Biochemist: What surface does this minibinder cover?

Structural biologist: It covers the loops around the active site of a Microbacteriaceae thioredoxin, plus a neighboring helix. All structures and shifts in binding here are computed, not measured.

Biochemist: The target sequence is: MTIKHATTASFAQDVLSADKPVLVDFWASWCGPCIQMGPVLDAIDADHADAIDVVKVNVDENPDIAQQYHITSIPAFKVFQGGAVVKELVGSRPKAVFEREIEPFFSAQH

The 68-residue binder starts as: ENFWDRLRKMSSEETKEEMYRLAREYGISESKADEYVRQMEESERKNPDAHGAPYLALMFFIRKYILQ

The two are predicted to dock like this:
Amino acid sequence: MTIKHATTASFAQDVLSADKPVLVDFWASWCGPCIQMGPVLDAIDADHADAIDVVKVNVDENPDIAQQYHITSIPAFKVFQGGAVVKELVGSRPKAVFEREIEPFFSAQH
Amino acid sequence: ENFWDRLRKMSSEETKEEMYRLAREYGISESKADEYVRQMEESERKNPDAHGAPYLALMFFIRKYILQ
Repeated sequence: MTIKHATTASFAQDVLSADKPVLVDFWASWCGPCIQMGPVLDAIDADHADAIDVVKVNVDENPDIAQQYHITSIPAFKVFQGGAVVKELVGSRPKAVFEREIEPFFSAQH
Repeated sequence: ENFWDRLRKMSSEETKEEMYRLAREYGISESKADEYVRQMEESERKNPDAHGAPYLALMFFIRKYILQ
């Protein structure tokens, strides 16, 4: 898997200080729908790397980050831009639906 | 089956009961437990296509007030 997994120690560097928007996937191994969204995240990472970074945060391994960003159920997705949350999605959904919801961030002109 | 695995299998009602039981056992005010129960219930209402709200609420409560 080529998608970066952020930790409590690396989150500021991996997410908050990034030059591009960062799509953060909050997940856990016991969460079937989270696992099913993996291929969707892989496709975005492969197809839109010039425009958006994709990062995963395991909520069991990084409970402090999950609590800080108010993750109350999973899968949860947040787009960070300039260190701030600019888009939030909660729950799994088909690939086409998910991509349409974050499609504004696929612009490579930034 | 370890402790966290058991928590993952608990219903919303079982999780609510456990949260208040732990609050009483560890001397944590009911109002603090109420905050996490409300979080769980709100998340379940708002996000029917998501999972784990009881587990996450209880895990955060335990980590904040019990596992210090």

What does p.Leu56Ile do in binder helix 4, where leucine rests against target Thr72 and Ser73?

Structural biologist: It scores about level with the start, so leucine stays. Isoleucine also reaches target Trp30 and Ile74, but binder Ser43 loses its hydrogen bond to the target's Thr72 backbone, perhaps cancelling the gain.

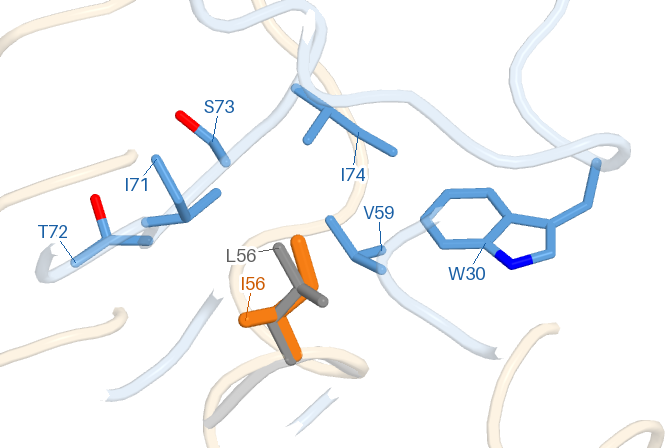
p.Leu56Ile near target Trp30, Thr72, Ser73 and Ile74, with the old side chain gray, the new orange and target residues blue. In every panel, a dashed line is a polar contact in that particular model; the text follows the consensus of the predictions, so the two can differ.

Biochemist: And p.Arg8Trp + p.Phe60Tyr? Arg8, in helix 1, touches target Trp30 and pairs with Asp60; Phe60, in helix 4, meets target Pro63, Ala66 and Gln67.

Structural biologist: The modelled interaction gets stronger, making this the best design so far. Trp8 keeps the Trp30 contact without the salt bridge. Tyr60 hydrogen-bonds to the target backbone at Ala66 and Ile71, a plausible benefit of its hydroxyl, though neither change is isolated.

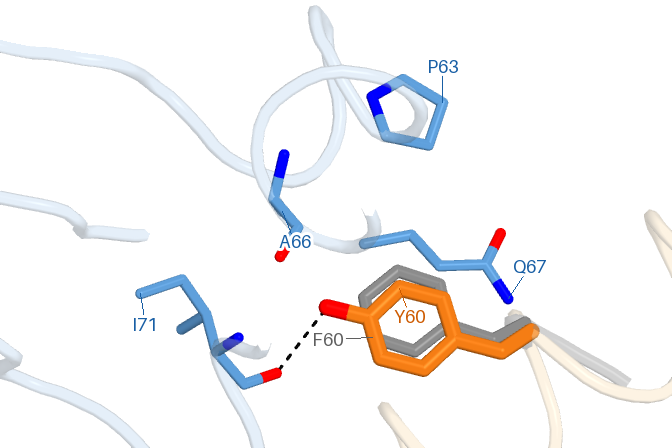
p.Phe60Tyr with target Pro63, Ala66, Gln67 and Ile71.

Biochemist: What about p.Ser43Trp + p.Asn47Ser? Ser43, in helix 3, hydrogen-bonds to target Thr72 and Ser73; Asn47, in the following loop, touches target Val90.

Structural biologist: That variant scores far below the best design so far. Trp43 touches Thr72 without those bonds, and Ser47 only grazes Val90. Losing both polar anchoring and packing probably hurts.

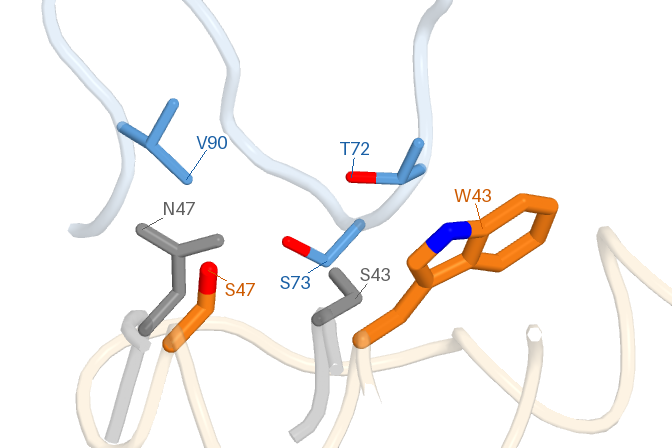
p.Ser43Trp + p.Asn47Ser with target Thr72, Ser73 and Val90.

Biochemist: In helix 3, Tyr36 brushes target Gln67 and Gln39 lies against target Thr72. How does p.Tyr36Leu + p.Gln39Phe fare?

Structural biologist: It is computed to be strongly unfavorable. Neither replacement holds a lasting contact, suggesting that these hydrophobic groups suit this polar edge poorly.

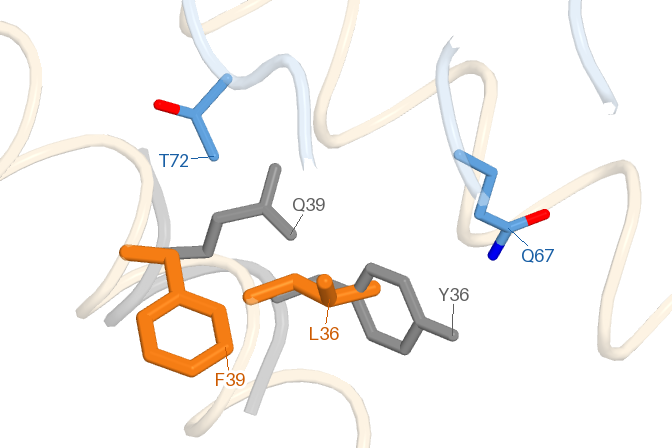
p.Tyr36Leu + p.Gln39Phe with target Gln67 and Thr72.

Biochemist: Take p.Gln39Arg + p.Tyr55Lys. Gln39 meets target Thr72, while Tyr55, in helix 4, lies against target Trp30 and hydrogen-bonds to Asp60.

Structural biologist: The modelled interaction gets much weaker. Arg39 loses Thr72, and Lys55 still touches Trp30 but forms no salt bridge with Asp60. A flexible cation may be a poor substitute for tyrosine's ring and hydroxyl, though either change could be responsible.

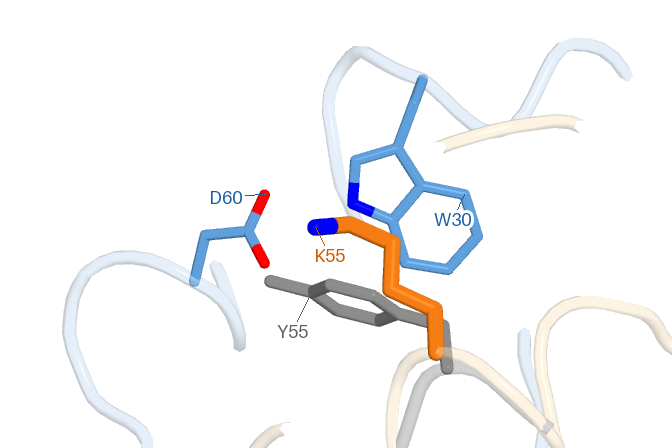
p.Tyr55Lys with target Trp30 and Asp60.

Biochemist: In the binder loop, Asp49 bonds backbone to backbone with target Ser92, and Ala50 touches target Ser73. What of p.Asp49Ser + p.Ala50Leu?

Structural biologist: It scores far below the best design so far. The binder cannot be placed reliably, so contacts offer no explanation.

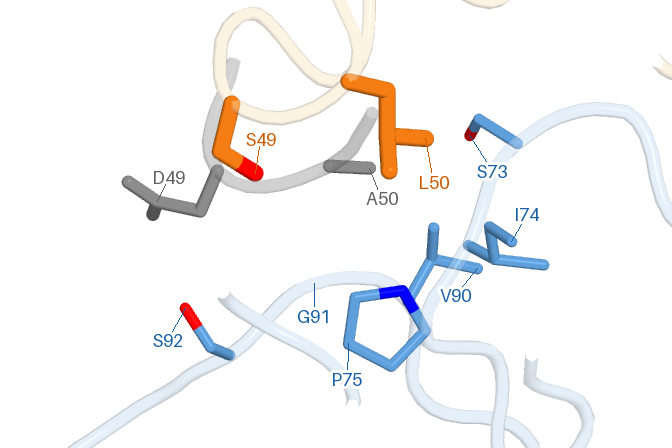
p.Asp49Ser + p.Ala50Leu laid onto the earlier design's pose, near target Ser73, Ile74, Gly91 and Ser92.

Biochemist: And p.Asp49Asn + p.Gly52Val? Asp49 has that Ser92 bond, and loop residue Gly52 skims target Trp30 and Thr72.

Structural biologist: This pair is computed to be highly unfavorable, again with an uncertain binding position. Valine might crowd the loop or restrict a backbone shape that glycine allows, but that is conjecture.

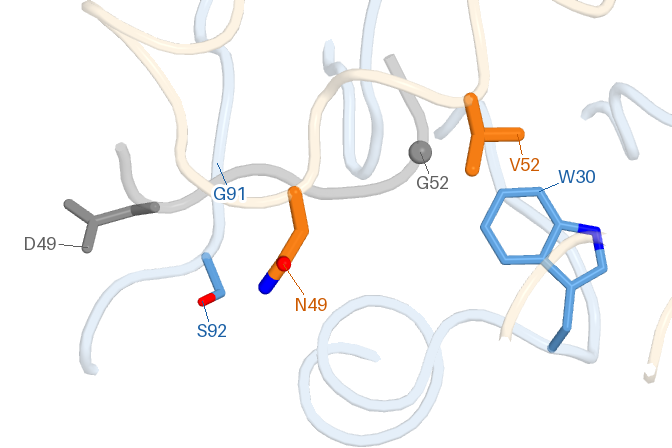
p.Asp49Asn + p.Gly52Val laid onto the earlier design's pose, near target Trp30, Gly91 and Ser92.

Biochemist: What happens with p.Ala53Arg + p.Tyr60Ile in helix 4? Ala53 lightly touches target Thr72 and Ser73; Tyr60 bonds to target Ala66 and Ile71.

Structural biologist: The variant scores far below the best design so far and has no dependable placement. Isoleucine lacks the hydroxyl and arginine adds bulk, so either could contribute.

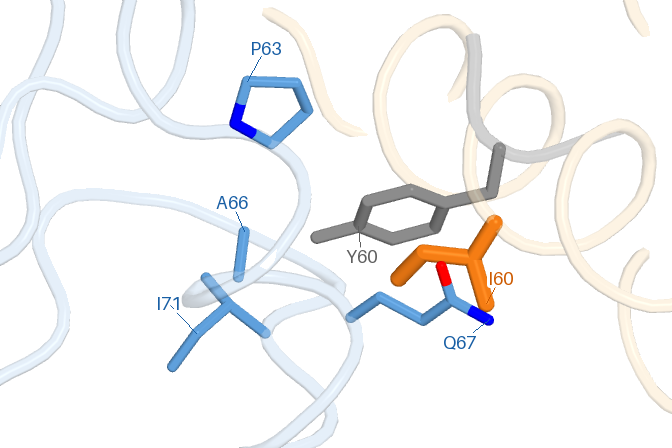
p.Tyr60Ile with target Pro63, Ala66, Gln67 and Ile71.

Biochemist: Consider p.Trp8Arg + p.His51Glu. Trp8 touches target Trp30, and loop residue His51 shares a backbone hydrogen bond with target Ile74.

Structural biologist: Together they are computed to be favorable, and both carry forward alongside Tyr60. The restored Arg8 regains its salt bridge with target Asp60. Glu51 keeps the backbone bond and meets target Pro33, while binder Ala50 gains target Ile74. The benefit could come from the charge pair, the loop's fit or both.

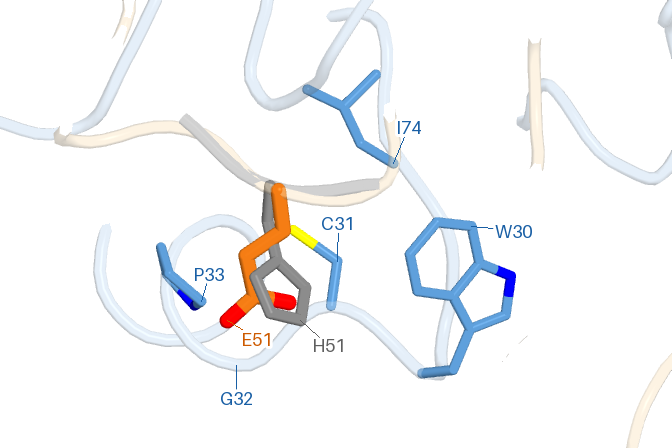
p.His51Glu with target Trp30, Pro33 and Ile74.

Biochemist: How about p.Asp49Gly + p.Tyr60Asn? Asp49 now touches target Gly91 as well as Ser92, and Tyr60 still bonds to target Ala66 and Ile71.

Structural biologist: The modelled interaction becomes far weaker. Gly49 retains the Ser92 backbone bond, but Asn60 merely touches target Gln67, and the binder's hold on target Thr72 loosens. Asparagine is probably too short to replace tyrosine, and glycine may add unhelpful flexibility.

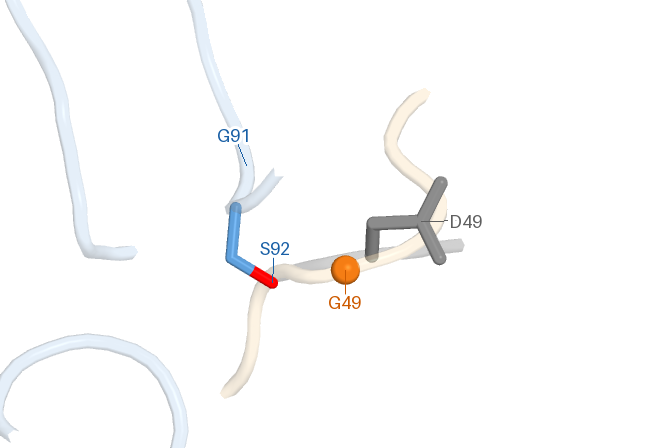
p.Asp49Gly with target Gly91 and Ser92.

Biochemist: And p.Asp49Ala + p.Gly52Ala, where Asp49 meets target Gly91 and Ser92, and Gly52 skims target Trp30 and Thr72?

Structural biologist: It scores below the best design so far. Ala49 preserves the contacts. Ala52 presses against target Trp30 and Ile74, while binder Ala50 loses Ile74, so even a methyl group may shift the loop.

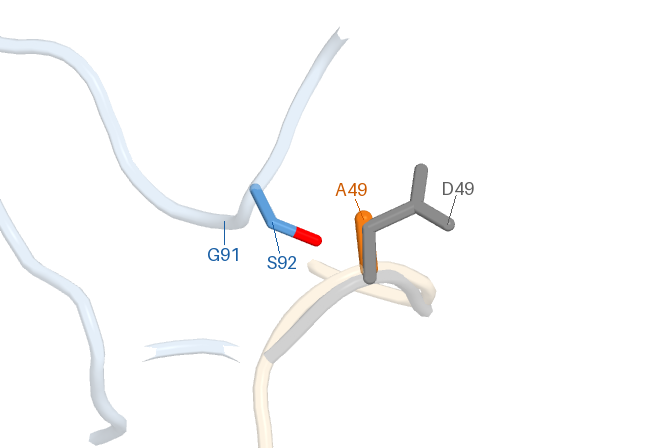
p.Asp49Ala with target Gly91 and Ser92.

Biochemist: What does p.Asp49Asn do alone, at that contact with target Gly91 and Ser92?

Structural biologist: It is computed to be roughly neutral, and aspartate stays. Asparagine keeps the backbone pairing and adds contact with Ser92. The charge seems dispensable, which points toward Val52 as the earlier problem, although that variant had a different background.

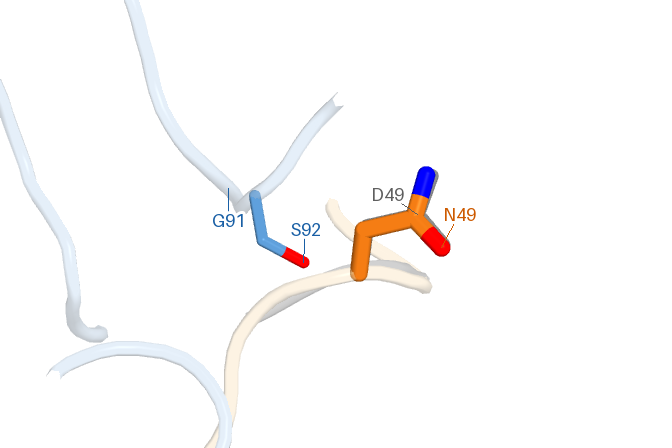
p.Asp49Asn with target Gly91 and Ser92.

Biochemist: Loop residue Asn47 rests on target Val90. What follows from p.Asn47Arg?

Structural biologist: A much weaker modelled interaction. Arginine still touches Val90, and binder Ala50 loses target Ile74. The loop may be disturbed, but the contacts hardly explain so large a drop.

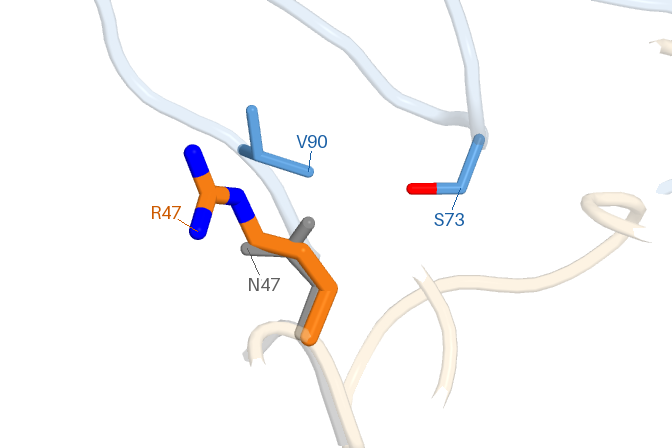
p.Asn47Arg with target Ser73 and Val90.

Biochemist: In helix 4, Met59 lies against target Pro63. What about p.Met59Arg?

Structural biologist: It scores above the best design so far and takes its place. Arg59 hydrogen-bonds to the backbone of target Val59 and forms a salt bridge with target Asp60. Binder Arg8 gives up its own bridge, and Ser43 loses some contact with target Thr72. Complementing that acidic spot from helix 4 apparently outweighs these losses.

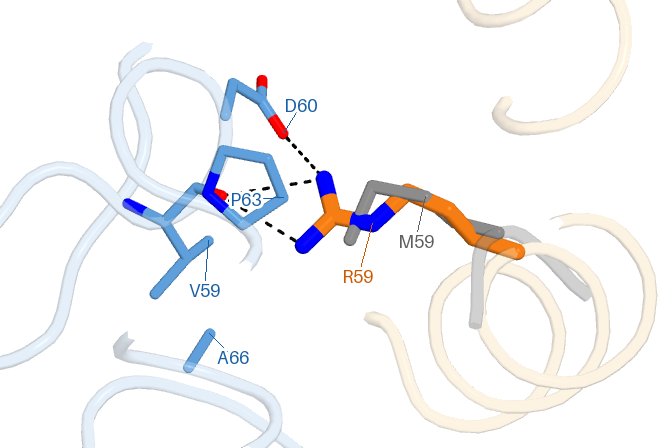
p.Met59Arg with target Val59, Asp60, Pro63 and Ala66.

Biochemist: And p.Glu51Leu + p.Arg59Tyr? Glu51 meets target Pro33 and Ile74, while Arg59 holds target Val59 and Asp60.

Structural biologist: The combination is computed to be very unfavorable. Leu51 adds target Trp30 and Cys31; Tyr59 touches target Pro63 and bonds to the Asp60 backbone. The salt bridge returns to binder Arg8, and binder Tyr60 loses its bond to target Ala66. Extra packing may not repay the polar contacts lost from helix 4.

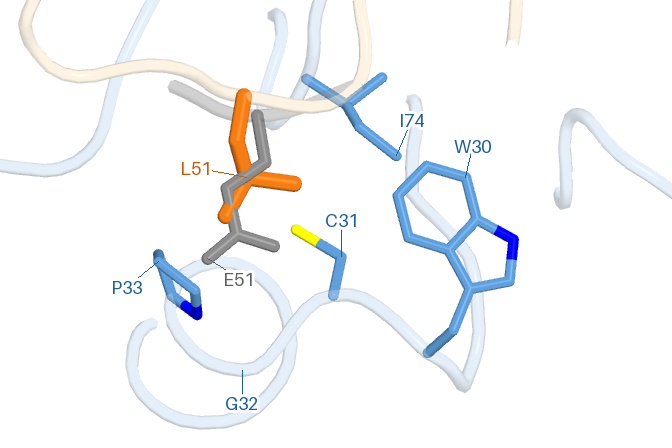
p.Glu51Leu with target Trp30, Cys31, Pro33 and Ile74.

Biochemist: What of p.Ala53Arg + p.Arg63Lys in helix 4? Ala53 grazes target Thr72 and Ser73; Arg63 touches target Pro63 and pairs with Asp64.

Structural biologist: It scores far below the best design so far. Arg53 contacts Ser73, while Lys63 loses the salt bridge and scarcely reaches Pro63. Binder Asp49 and Ala50 also lose contacts. Lysine's shorter reach, crowding by Arg53 or both may be responsible.

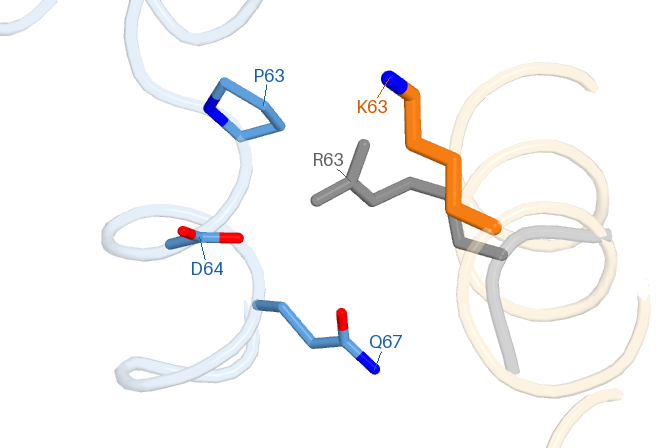
p.Arg63Lys with target Pro63, Asp64 and Gln67.

Biochemist: Which design comes out best overall?

Structural biologist: The one carrying p.His51Glu + p.Met59Arg + p.Phe60Tyr. It scores far above the start, with a confidently predicted interface. Its sequence is: ENFWDRLRKMSSEETKEEMYRLAREYGISESKADEYVRQMEESERKNPDAEGAPYLALRYFIRKYILQ

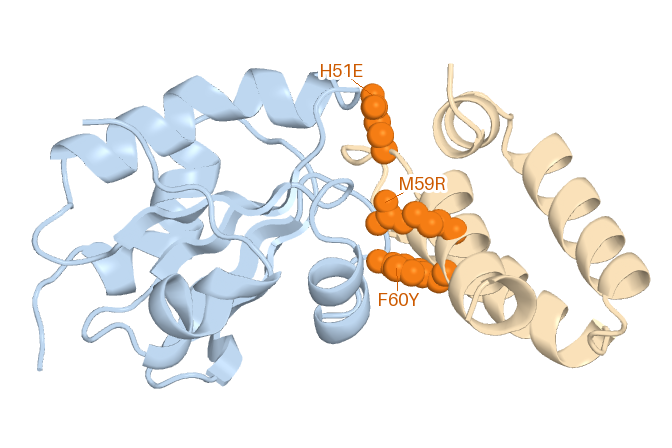
The final complex, with the target pale blue, the binder pale orange and side chains that differ from the start as orange spheres.

Biochemist: So what does this target want from a binder?

Structural biologist: The predictions favor long side chains with polar tips on binder helix 4: arginines at 59 and 63 for target Asp60 and Asp64, tyrosine at 55 for target Trp30 and Asp60, and tyrosine at 60 for the target backbone at Ala66 and Ile71. Of these, only Arg59 is supported by a lone change. Leucine or isoleucine serves at 56.

In the binder loop, they favor backbone pairing from 49 and 51 to target Ser92 and Ile74, with aspartate or asparagine at 49. Binder Gln39 and Ser43 supply polar partners near target Thr72, and Asn47 covers target Val90. They disfavor arginine at 47 and, judging from paired changes, added bulk at 43, 50, 52 and 53 or the loss of either tyrosine.